Biochemist: The target is the glycine cleavage system H protein from Devosia aurantiaca.

Target sequence: MTTKFTQDHEYIRIEGSTGIVGITNYAQEQLGDIVFVELPAVGTVLKKGDEAAVVESVKAASEIYAPVSGEVVEVNSLLTDAPGTLNSDAENTGWMFKIAISEASEIEKLLDADGYAELTL

Starting binder: RREATEEERRIIRRIVRRFIARQRRLLRQGMSRREAREEARILRRNIREVFGIDEELLEEIIRQ

Structural biologist: All structures and binding effects here come from computation, not measurement.

Biochemist: Binder Ile11 rests against target Val58, while binder Arg33 makes no steady contact. I11V/R33E binds about as well as the start: true or false?

Structural biologist: False; it is predicted to bind better and becomes the baseline. Val11 keeps that contact and Glu33 makes none. Either a better fit or the altered charge could be responsible.

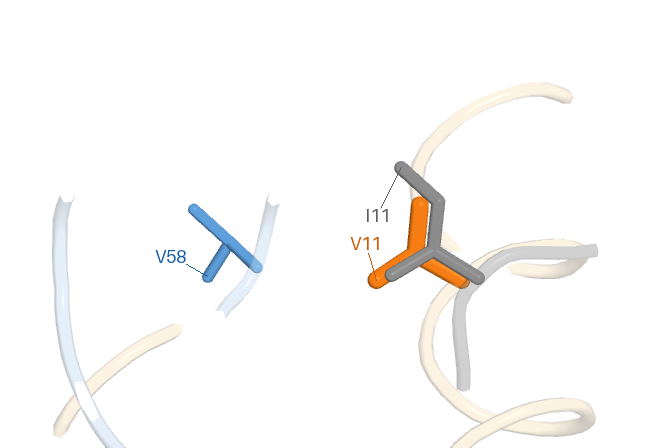
I11V beside target Val58, with the old side chain gray, the new orange and the target blue. Only one of the repeated predictions is pictured each time, with dashes for its possible hydrogen bonds; the text follows the consensus of the predictions, so the two can differ.

Biochemist: Binder Val11 touches target Val58, Ile15 and Arg18 meet target Glu56, and Val50 meets target Asp33 and Val35. Is binding up, down or flat after V11W/I15W/R18L/V50L?

Structural biologist: Sharply down, in the prediction, and no reliable complex emerges. Two tryptophans may crowd the interface, while leucine cannot replace Arg18's salt bridge.

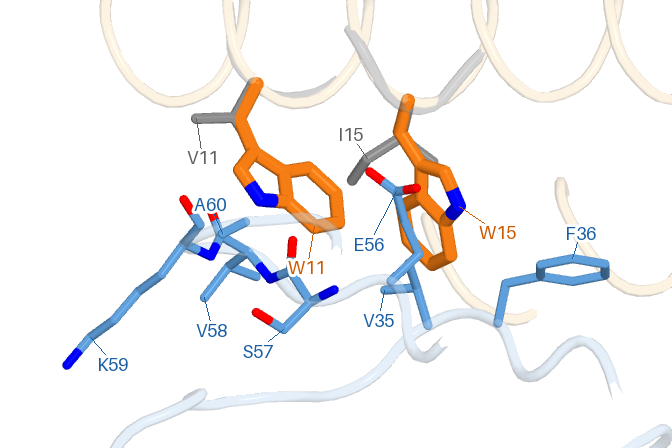
I15W and V11W overlaid on the baseline pose, near target Val35, Glu56 and Val58.

Biochemist: Binder Ile42 lies against target Asp81. Should we expect improvement from R18E/I42E/V50L?

Structural biologist: No, expect a steep decline. The binder's placement is uncertain, but the new glutamates would probably repel target Glu56 and Asp81.

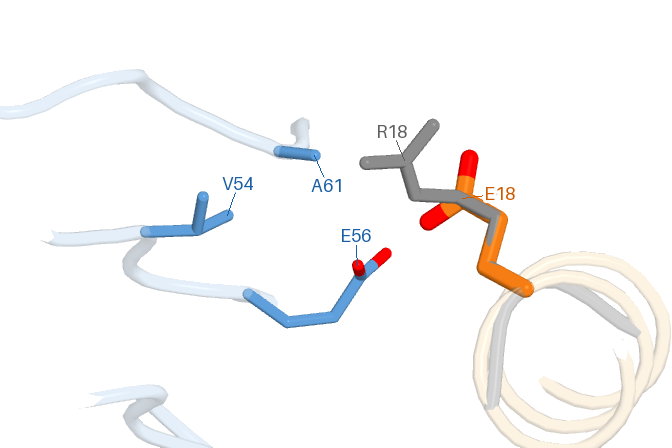
R18E overlaid on the baseline pose, near target Val54, Glu56 and Ala61.

Biochemist: Binder Ile15 touches target Val35 and Glu56, Arg22 meets target Phe36 and pairs with Glu38, and Arg9 has no steady partner. True or false: R9Q/I15V/R22Q costs binding.

Structural biologist: False; predicted binding improves, making this the baseline. Val15 adds target Phe36, Gln22 only grazes its partners, and Arg18 settles against target Val54 and Glu56. Binder Asn46 shifts its hydrogen bond from the target backbone at Val35 to Asp81. Smaller side chains may let the first helix seat better.

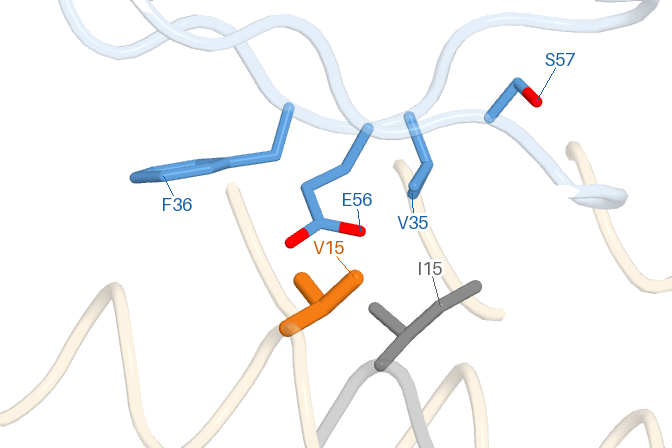
I15V near target Val35, Phe36 and Glu56.

Biochemist: Binder Arg14 forms a salt bridge with target Glu56, and Phe51 covers target Val35 and Val58. Does R14P/F51L leave binding intact?

Structural biologist: No, modelled binding is badly impaired, with no dependable structure. Proline removes the charge and probably distorts the first helix, while leucine offers less hydrophobic surface.

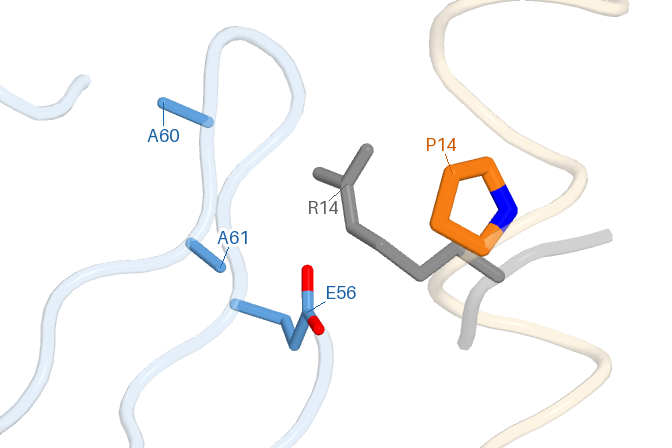
R14P overlaid on the baseline pose, near target Glu56, Ala60 and Ala61.

Biochemist: Binder Glu39 sits near target Asp81, and Leu43 touches target Phe36; the binder's Gln23 and Gln29 lack steady contacts. Is Q23N/Q29R/E39Q/L43V affinity-enhancing, affinity-reducing or neutral?

Structural biologist: Predicted to be enhancing, so it becomes the baseline. Val43 retains target Phe36, Arg29 brushes target Ala41, and Gln39 skims target Thr80 and Asp81. Relief of charge repulsion is plausible, though no substitution is isolated.

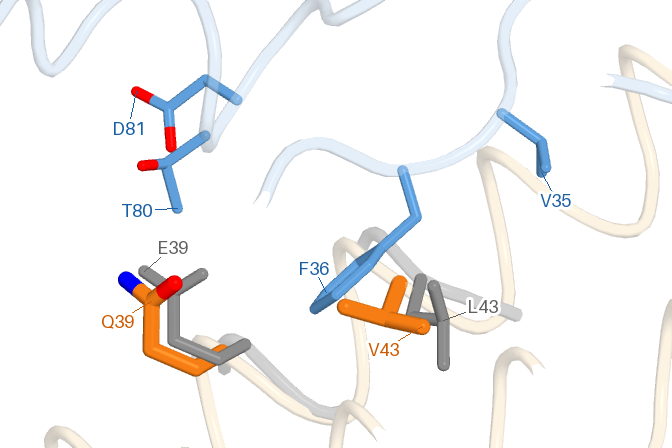
L43V and E39Q near target Phe36, Thr80 and Asp81.

Biochemist: V11I/Q22R/M31L/Q39E restores the original residues facing target Val58, Phe36 and Asp81, and changes a loop methionine with no steady contact. It binds about like the baseline: true or false?

Structural biologist: False; computed binding is far worse. Ile11 touches target Val58 and Lys59, Arg22 meets target Phe36 without regaining its salt bridge, and Glu39 has no steady partner. Renewed repulsion from target Asp81 may contribute, but the contacts don't establish it.

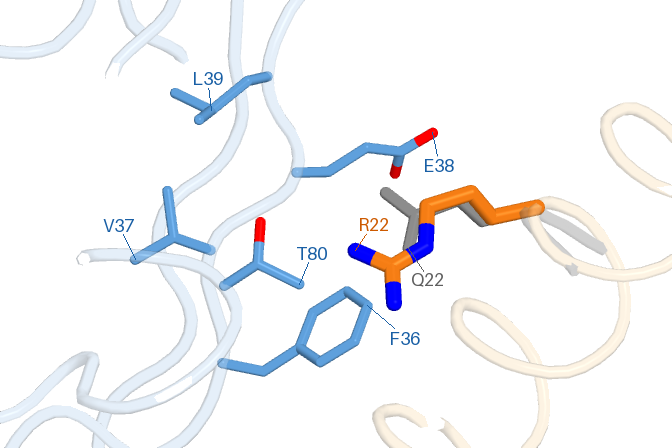
Q22R near target Phe36 and Glu38.

Biochemist: Binder Gln22 grazes target residues 36–39, Asn46 bonds to target Asp81's backbone, and Val50 touches target Val35. Up, down or flat after Q22M/N46K/V50L?

Structural biologist: Down, as modelled. Met22 meets target Phe36 and Glu38, Lys46 target Val35, and Leu50 target Asp33. Binder Arg14 gains hydrogen bonds to the target backbone, but losing Asn46's bond and a bridge from Arg18 to target Glu38 may outweigh them.

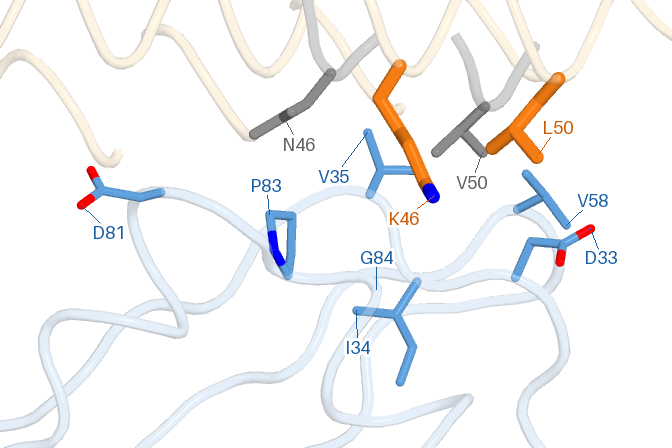
N46K and V50L near target Asp33, Val35 and Asp81.

Biochemist: Binder Glu3, Arg28 and Arg34 make no lasting target contact. Should E3R/R28G/R34E improve binding?

Structural biologist: No, expect no meaningful change, and the baseline stays. The replacements also lack contacts, which probably explains it.

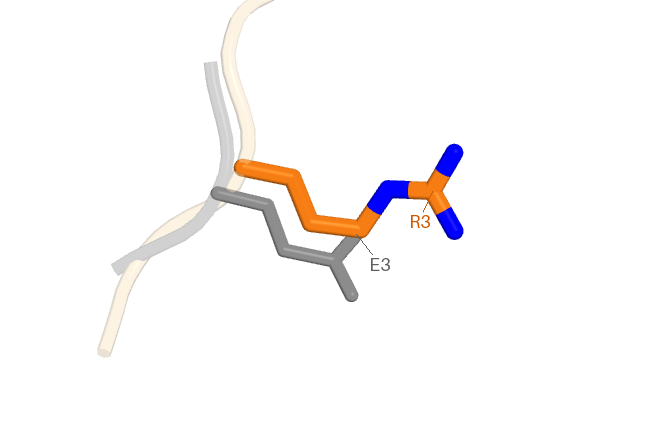
E3R, with no target residue close enough to draw.

Biochemist: Binder Arg18 bridges target Glu38 and Glu56 while lying against Phe36 and Val54; binder Gln39 skims target Asp81. True or false: R18M/Q39E costs binding.

Structural biologist: True, a large loss is predicted, with no trustworthy placement. Methionine cannot form either bridge, and glutamate returns negative charge near an aspartate.

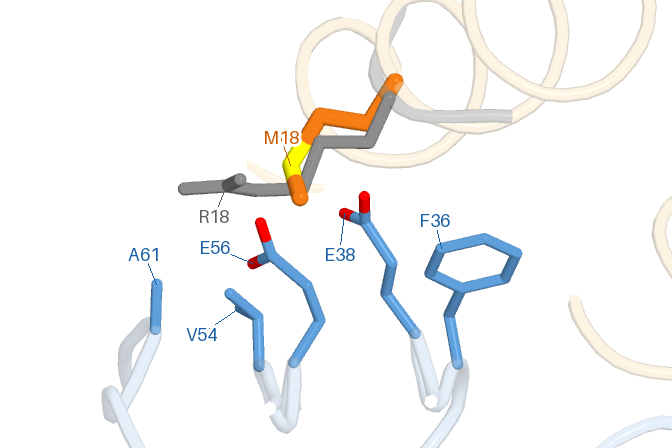
R18M overlaid on the baseline pose, near target Phe36, Glu38 and Glu56.

Biochemist: Binder Arg25 pairs with target Glu38, while Gln22 and Arg29 only brush the target. Does Q22L/R25L/R29E leave binding intact?

Structural biologist: Yes, predicted binding is essentially untouched, and the baseline stays. Leu22 grazes target Phe36 and Glu38, and the other two lose contact. Arg25's bridge therefore looks dispensable.

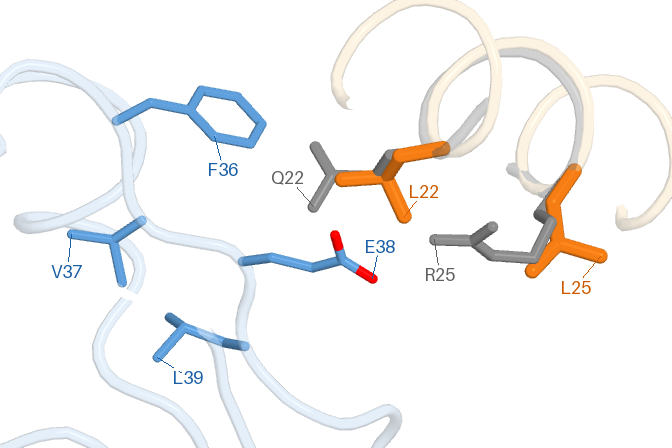
Q22L and R25L near target Phe36 and Glu38.

Biochemist: Binder Val15 touches target Phe36 and Glu56, and Ile42 target Asp81. With Arg18 and Gln22 changing too, how would you classify V15Y/R18F/Q22S/I42W?

Structural biologist: Strongly affinity-reducing, by prediction. The mutant has no clear binding arrangement; likely causes are Arg18's lost bridges and crowding by three aromatic side chains.

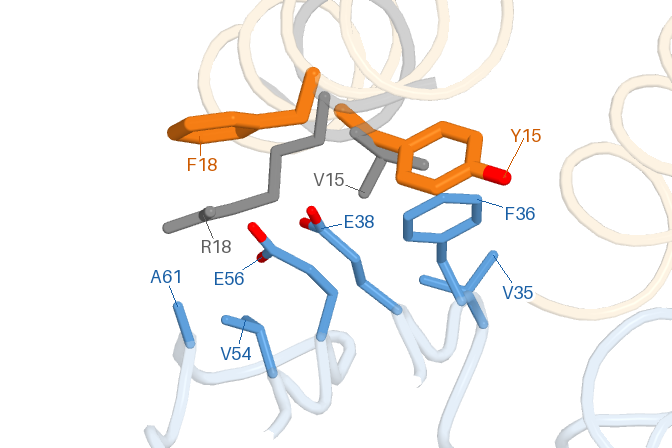
R18F and V15Y overlaid on the baseline pose, near target Phe36, Glu38 and Glu56.

Biochemist: Binder Arg14, Asn46 and Ile47 engage target Glu56, Asp81 and Val35, respectively. R14G/N46R/I47N matches the baseline: true or false?

Structural biologist: False; expect far weaker binding, with contacts too uncertain to read. Glycine removes a salt bridge and may loosen the helix, arginine may not fit Asn46's place, and asparagine poorly suits a hydrophobic contact.

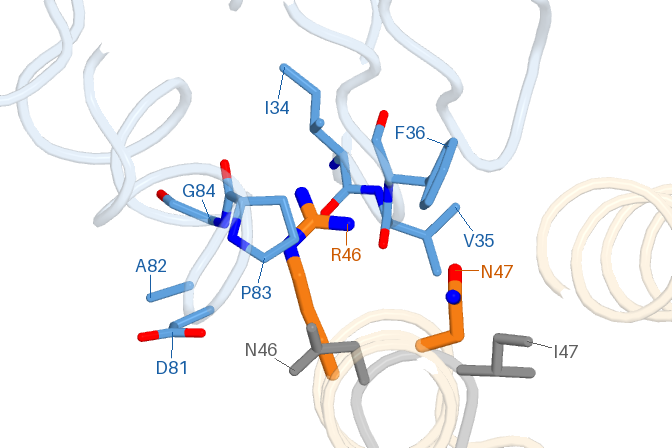
N46R and I47N overlaid on the baseline pose, near target Val35, Asp81 and Pro83.

Biochemist: Binder Arg25 pairs with target Glu38, Arg45 bonds to target Asp81's backbone, and Val50 and Phe51 cover target Val35. Up, down or flat after R25Q/R45F/V50T/F51Y?

Structural biologist: Far down, in the prediction, without a convincing complex. Phenylalanine cannot supply Arg45's hydrogen bond, and burying two hydroxyls against target valines is probably costly.

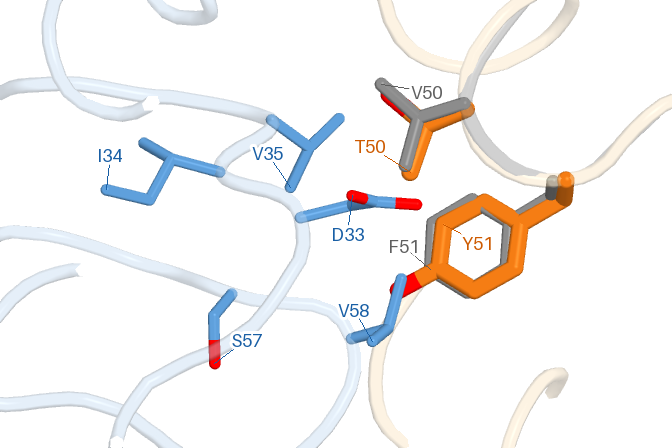
V50T and F51Y overlaid on the baseline pose, near target Val35 and Val58.

Biochemist: Binder Gln22 and Gln39 touch the target lightly, and Leu57, in the third helix, has no steady contact. Should Q22L/Q39M/L57E help?

Structural biologist: No, expect a large decline. Leu22 meets target Glu38, Arg18 loses its bridge there, and Met39 and Glu57 lack partners. Q22L is tolerated in another mutant, so suspicion falls on the other two; Glu57 might destabilize the binder's fold.

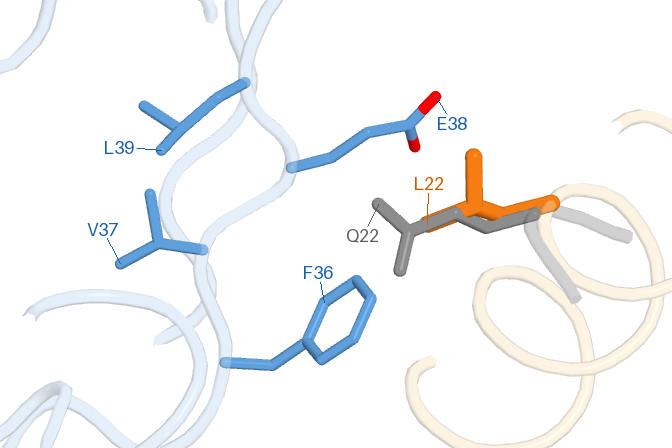
Q22L near target Phe36 and Glu38.

Biochemist: Binder Arg14 pairs with target Glu56, and Gln22 grazes target Phe36 and Glu38. True or false: R14D/Q22F costs binding.

Structural biologist: True, the computed loss is large. Phe22 rests against both those residues, but Asp14 makes no steady contact and Arg18 loses its bridge to target Glu38. Charge reversal beside target Glu56 probably contributes.

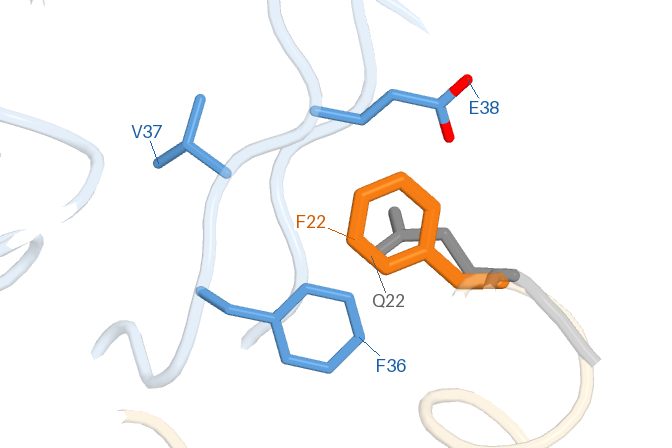
Q22F near target Phe36, Val37 and Glu38, with the baseline overlaid on the mutant's pose.

Biochemist: Which design comes out best overall?

Structural biologist: The one carrying R9Q/I11V/I15V/R22Q/Q23N/Q29R/R33E/E39Q/L43V. It is predicted to bind far better than the start, with a confidently modelled interface.

Final binder: RREATEEEQRVIRRVVRRFIAQNRRLLRRGMSEREAREQARIVRRNIREVFGIDEELLEEIIRQ

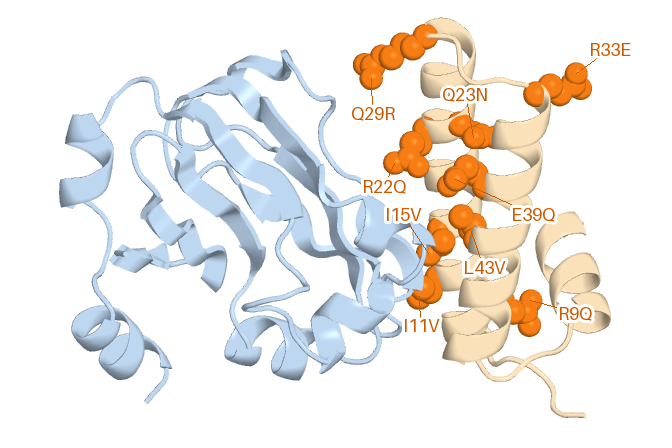
The final complex, with the target pale blue, the binder pale orange and side chains that differ from the start as orange spheres.

Biochemist: What does this target want from a binder?

Structural biologist: The predictions favor arginines at binder positions 14 and 18, both pairing with target Glu56 and the latter also with Glu38. They favor hydrophobic cover for target Val35, Phe36 and Val58, supplied by compact binder valines at 11, 15, 43 and 50, plus Phe19, Ile47 and Phe51. Around target Asp81, they favor packing from binder Ile42, hydrogen bonds to the target backbone from Arg45 and Asn46, and a neutral Gln39.

They disfavor losing Arg14 or Arg18, placing acids opposite the target's acids, and putting bulky aromatics or polar groups at the small hydrophobic positions. Every mutant combines substitutions, so each single-position preference remains an inference.